The starting design was a 125-residue nanobody directed at an anti-sigma factor antagonist from Streptosporangiaceae. All structures and binding effects described here, however believable, were computed rather than measured.

Target sequence: MDPSSCTHPLWMVCRVTGEVDIATAHALREHLLTALDQPGHRILLDLSAVTFMDASGLDVLVFVKRMAVRRGGALRLLAPPAAICRLLTASGLLGHFAMSHELEAPEQTELILPAT

Starting nanobody: DVQLVESGGGLVNPGGSLRLSCAASGRTLSRSIMGWFRQAPGKEREFVVAILRNVPIDDAVSLEGRFTISRDNAKNTVYLQINSLRPEDTAVYYCASFKRGGWVVPIREENADYWGQGTLVTVSS

Predicted starting complex, target first:
Amino acid sequence: MDPSSCTHPLWMVCRVTGEVDIATAHALREHLLTALDQPGHRILLDLSAVTFMDASGLDVLVFVKRMAVRRGGALRLLAPPAAICRLLTASGLLGHFAMSHELEAPEQTELILPAT
Amino acid sequence: DVQLVESGGGLVNPGGSLRLSCAASGRTLSRSIMGWFRQAPGKEREFVVAILRNVPIDDAVSLEGRFTISRDNAKNTVYLQINSLRPEDTAVYYCASFKRGGWVVPIREENADYWGQGTLVTVSS
């Protein structure tokens, strides 16, 4: 066996935009499974630009997480909009996903531009 | 023409701490994925940690929480705080940026579009 072929833990950062519903969920699932086939089997799924998600989108998340864990990897959600968090809560799934939320920059950060 | 300049490396005793900096010029990288890699003598360059906007991407298990990445967008600078330093942390530490093309960005050295020259961290044994 060739230990030099062992994979290093690698994150695949995937950004989803638009709507995740019955019309788009299958394509999302297939893209995420392809990303999961990379060494490490780790996906950071950036949901910050998702405008809508329904139950078909939740099914994709559950399925991909299950596949990631089965392969020794992970699925983390980045910045799910409040509507997605509400959907996860209503479905009893909020605690099933590792999540990271962006801290919003204070508006005062923009006021510092002329500091010198 | 992006340049990345690392600084803050040096000789440190075991158990000590260092803060590495990666200052970017030529383009604002606040929305880019920025990462730290390291290369110990005789080894391949390996991933340490990255940051997407203001969210760390790390392998917390393998790093035992000793490495903390942060970003100051006003200074176009990324930091790596290394605590509880051990002799095996001795390496040249490199800052890298990742182009956000397509919907997927693999965080591996082949996909970095810019590299710094590196800063040496030596932990005495």

Numbering runs sequentially along each chain. The nanobody's CDR3 lay along a target strand, with Trp103, Val105 and Ile107 making backbone hydrogen bonds to target Arg15, Val13 and Trp11, respectively. CDR2 covered the neighbouring surface around target Leu44, Asp46 and Leu78.

The first step combined I57L in CDR2 with R108Y in CDR3. Ile57 had packed against target Trp11 and Leu44, while Arg108 had touched target Leu10 and hydrogen-bonded to Gln38. Predicted binding after these mutations was weaker, and the variant could not be placed reliably. Either reshaping a packed side chain or replacing a flexible arginine with a rigid ring could have been responsible.

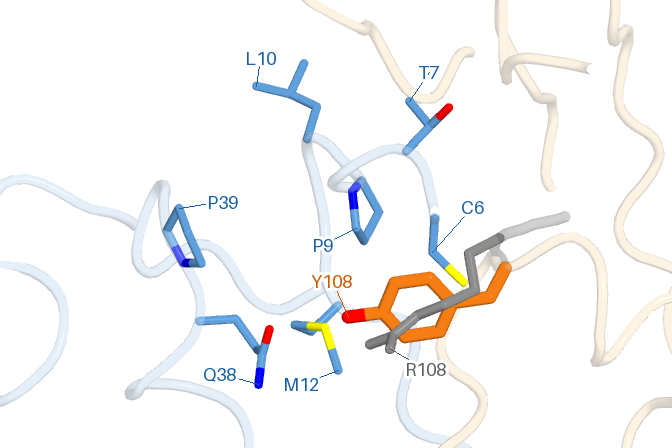
R108Y near target Leu10, Met12 and Gln38, with the old side chain in gray, the new one in orange and target residues in blue. Here and below, any dashes link polar atoms that lie close in one sampled model; the text counts only contacts that most of the models share.

The next step paired I33T in CDR1 with L52F in CDR2. Ile33 had rested on target Val13, and Leu52 on target Leu78. The substitutions sharply reduced predicted affinity and left the pose uncertain. Threonine may have been too small and polar beside valine, though its effect could not be separated from the phenylalanine's.

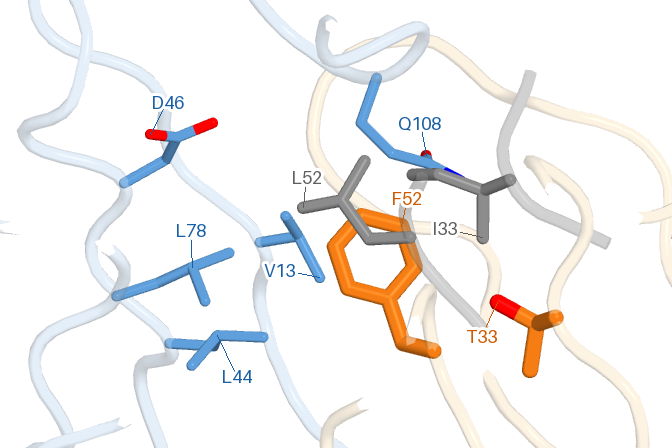
L52F and I33T with target Val13, Leu44, Asp46 and Leu78.

N54R and D59M both changed CDR2, where Asn54 had hydrogen-bonded to the backbone of target Leu103 and Asp59 had formed a salt bridge with target Arg42. Relative to the running best, still the starting design, they greatly weakened the modelled association. No dependable pose emerged. Methionine cannot form a salt bridge, and arginine may have been too long to replace asparagine.

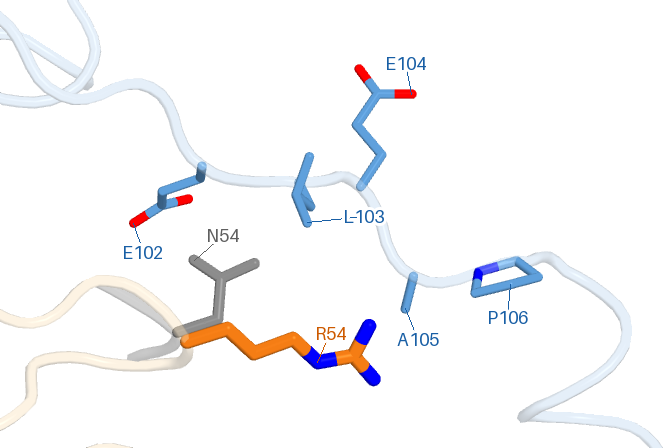
N54R, laid onto the earlier design's pose, beside target Glu102, Leu103 and Glu104.

R53L came with W103N. Arg53 had formed salt bridges with target Asp46 and Glu102, though close to the like-charged Arg15, and Trp103 had packed against target Cys14, His31 and Leu32. With both introduced, the prediction was much looser binding, without a settled pose. Removing a complementary charge and a broad aromatic surface together probably cost too much.

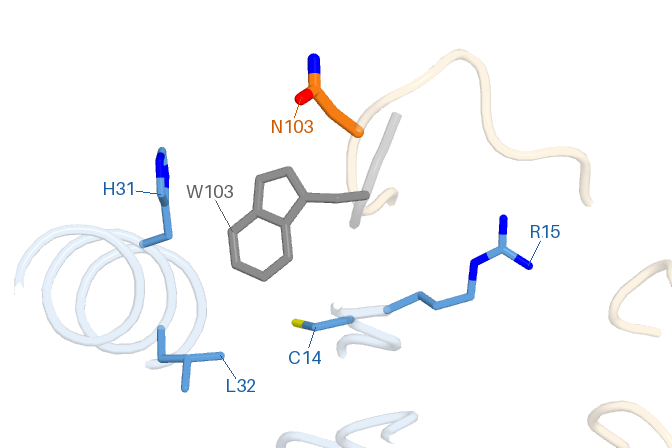
W103N, laid onto the earlier design's pose, with target Cys14, Arg15, His31 and Leu32.

L52F then returned alongside R53K, changing the leucine on target Leu78 and the arginine between target Asp46 and Glu102. This variant gave a predicted affinity loss, and its placement was again uncertain. Lysine keeps the charge but may not bridge acids as arginine's forked tip does. The phenylalanine was an equally possible cause.

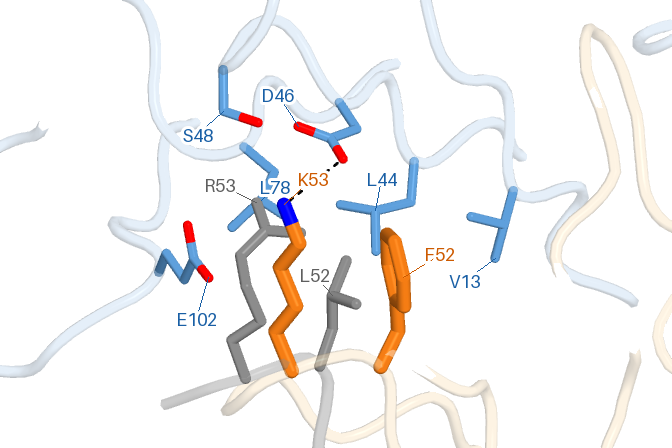
R53K and L52F near target Asp46, Leu78 and Glu102.

I57M and R108S revisited the isoleucine on target Trp11 and Leu44 and the arginine by target Leu10 and Gln38. Computed affinity improved over the running best, and both mutations were carried forward. The pose shifted, with Met57 reaching target Val13 as well as the old partners, while Ser108 only grazed Leu10. Binder Phe47 also gained contact with target Trp11, and binder Leu52 with target Leu44. A flexible methionine and a smaller neighbour at the edge may have let the hydrophobic surfaces settle together.

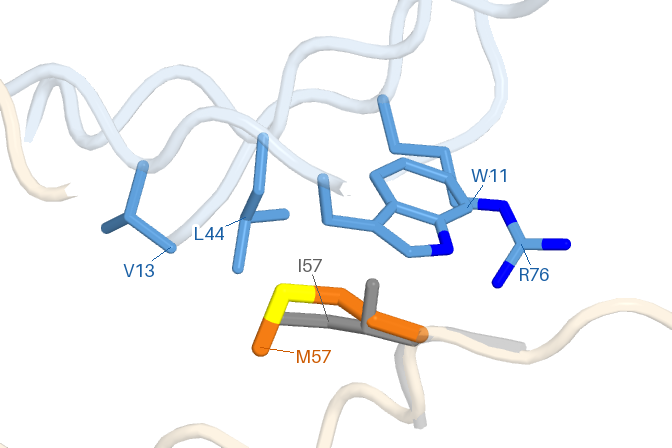
I57M, with the old binder laid onto the new pose, among target Trp11, Val13, Leu44 and Arg76.

The following step made S32D in CDR1 and P56S in CDR2. Ser32 had no lasting target contact, and Pro56 had hydrogen-bonded through its backbone to target Arg76. Binding after these mutations was predicted to be stronger, so both joined the running best. Asp32 remained out of steady contact and Ser56 kept the same bond, so the contacts did not explain the gain.

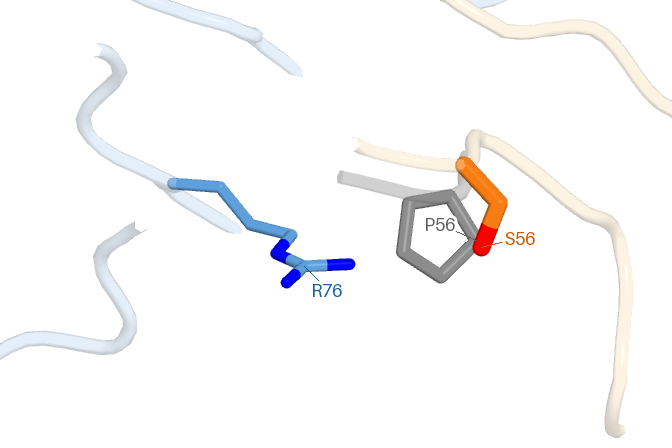
P56S beside target Arg76.

W103Y and P106T altered CDR3, where Trp103 had lain against target Cys14, His31 and Leu32, and Pro106 against target Met12. The substitutions cut predicted affinity steeply, and no trustworthy pose was found. Tyrosine may have covered too little of the patch, or losing proline may have loosened the loop.

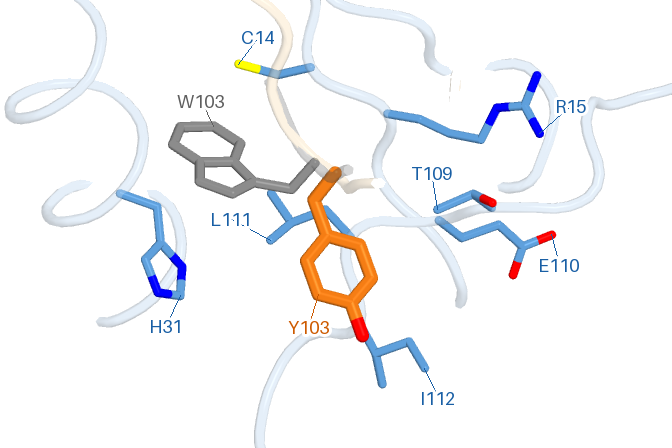
W103Y near target Cys14, Arg15 and His31.

R100M and W103M put methionine at that tryptophan's position and at Arg100 in CDR3, which had formed salt bridges with target Asp46 and Glu107 while sitting near Arg15. Relative to the running best, the pair greatly weakened the predicted association. Met100 packed against target Val13 and Arg15 and hydrogen-bonded to the latter through backbone. Met103 kept its backbone bond and touched target His31, but lost Cys14 and Leu32. That thinner packing was a likely cost, though contacts elsewhere changed too.

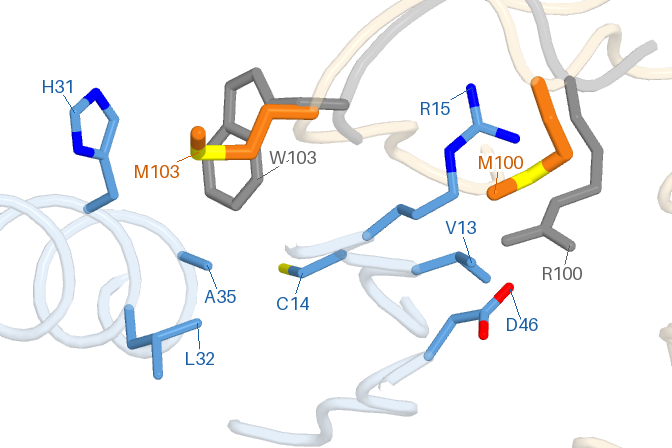
W103M and R100M with target Val13, Cys14, Arg15, His31, Leu32 and Asp46.

W103M was next combined with V104I, replacing the same tryptophan and the adjacent valine, which had touched target Met12 and Cys14. Introducing them led to far looser predicted binding and an unresolved pose. Isoleucine's extra carbon apparently could not make up for the missing ring.

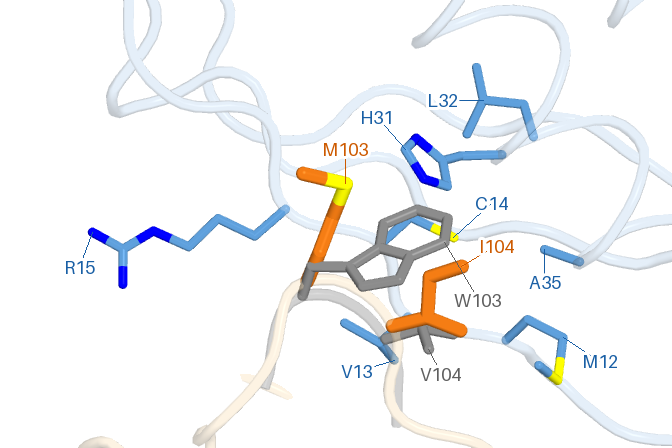
W103M and V104I near target Met12, Cys14, His31 and Ala35.

S30P in CDR1 accompanied R53F. Ser30 had made no consistent target contact, while Arg53 by now packed against target Leu78 and Glu102 and formed a salt bridge with Glu107. The variant showed a large loss of predicted affinity and could not be positioned with confidence. Phenylalanine probably suited these acidic surroundings poorly, although proline could also have distorted CDR1.

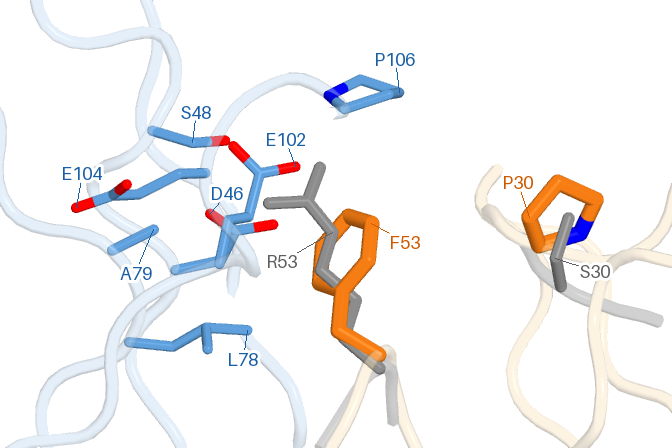
R53F and S30P with target Asp46, Leu78, Glu102 and Glu104.

L52Y was tried with R100M. Leu52 had packed against target Leu44 and Leu78, and Arg100 had paired with target Asp46 and Glu107 close to Arg15. Computed affinity rose above that of the running best, and both mutations were kept. Tyr52 retained the leucine contacts, added target Val13 and Asp46, and hydrogen-bonded to that aspartate, which phenylalanine's side chain could not have done. Met100 packed against target Val13 and Arg15, presumably relieving charge repulsion. Together these seemed to outweigh the lost salt bridges and some peripheral contacts, including Ser56's bond to target Arg76.

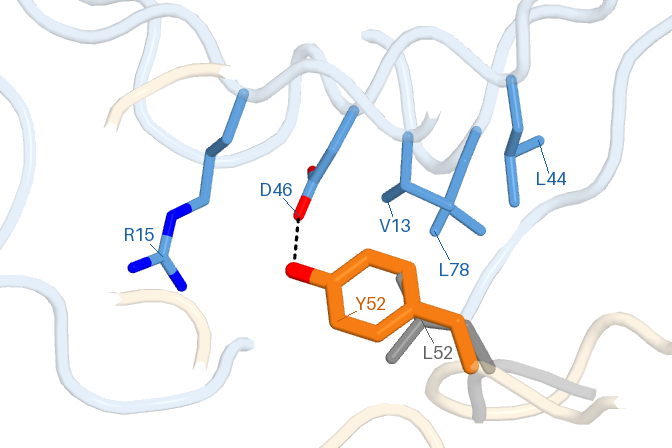
L52Y among target Val13, Arg15, Leu44, Asp46 and Leu78.

W103M and V104I were repeated on this new background, where Trp103 still covered target Cys14, His31 and Leu32, and Val104 touched Cys14. Predicted binding after the pair was weaker. In a shifted pose, Ile104 reached target Cys14, His31 and Ala35, while Met103 kept its backbone bond but packed only against His31. Neither reached Leu32, again suggesting that the tryptophan was hard to replace.

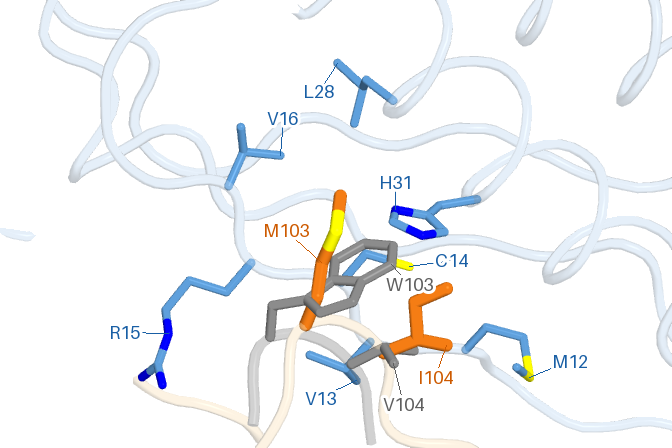
W103M and V104I beside target Cys14, Arg15, Leu28 and His31.

V55L and D59P changed CDR2, where Val55 had packed against target Leu44 and Arg76, and Asp59 by then only brushed target Arg42. The substitutions greatly reduced expected affinity. Leu55 kept valine's partners and added target Ser100, and Pro59 still brushed Arg42, so the contacts offered no explanation. Backbone strain from proline was one possibility.

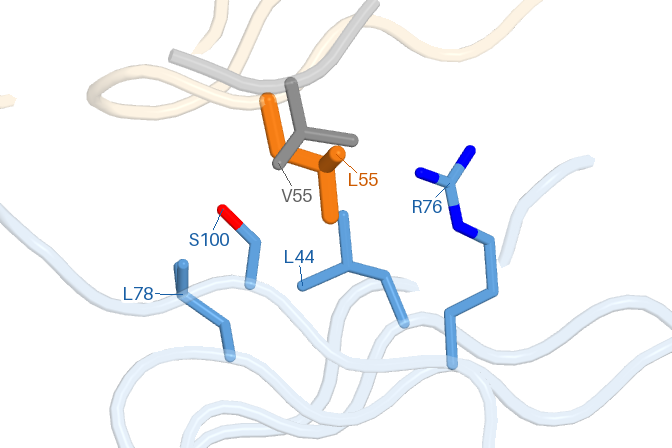
V55L with target Leu44, Arg76, Leu78 and Ser100.

M57L was paired with I107V. Met57 had touched target Trp11, Val13 and Leu44, and Ile107 had touched target Trp11 and Val13. Relative to the running best, they left the predicted association about the same and were not adopted. Both new residues lost Val13 but kept their other contacts, including the backbone bond from 107 to target Trp11. Leucine thus seemed tolerable at 57, which pointed to Tyr108 as the problem in the first step, though the background differed.

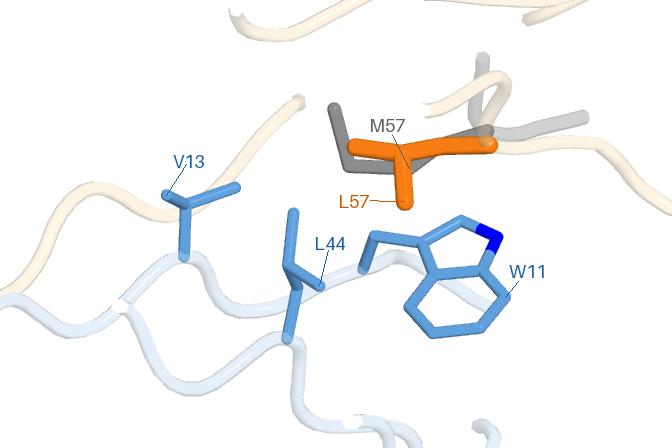
M57L with target Trp11, Val13 and Leu44.

The best design overall carried S32D, L52Y, P56S, I57M, R100M and R108S. It had a confidently modelled interface and was predicted to bind far better than the start.

Final nanobody: DVQLVESGGGLVNPGGSLRLSCAASGRTLSRDIMGWFRQAPGKEREFVVAIYRNVSMDDAVSLEGRFTISRDNAKNTVYLQINSLRPEDTAVYYCASFKMGGWVVPISEENADYWGQGTLVTVSS

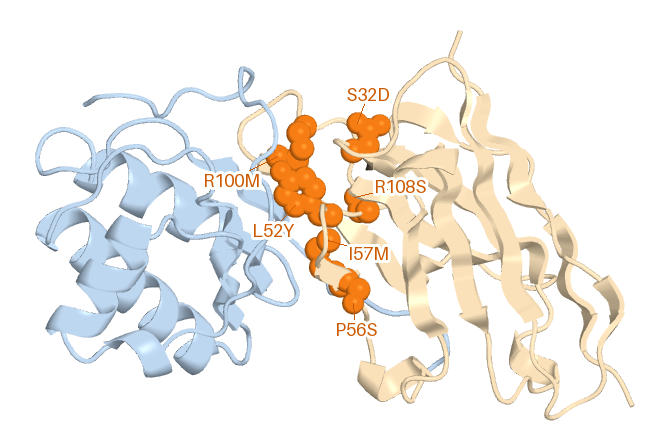
The whole final complex, with the target in pale blue, the binder in pale orange and side chains that differ from the start as orange spheres.

The predictions favor a binder that pairs its backbone with the target's Trp11 to Arg15 strand through positions 103, 105 and 107, and lays a tryptophan at 103 across target Cys14, His31 and Leu32. They favor hydrophobic side chains at binder 33, 55, 57 and 107 over target Trp11, Val13 and Leu44, with some latitude at 57 and 107. Around target Asp46, the preferred arrangement was tyrosine at binder 52 for packing and hydrogen bonding, arginine at 53 for the nearby acids, and uncharged methionine at 100 beside target Arg15. A small serine was compatible with the edge position 108.

Because mutations always came in pairs, individual attributions remain inferences. With that limit, the predictions argue against shrinking Trp103, replacing Arg53, or placing phenylalanine at binder 52, and for caution with arginine at 54, tyrosine at 108 and new prolines in the loops.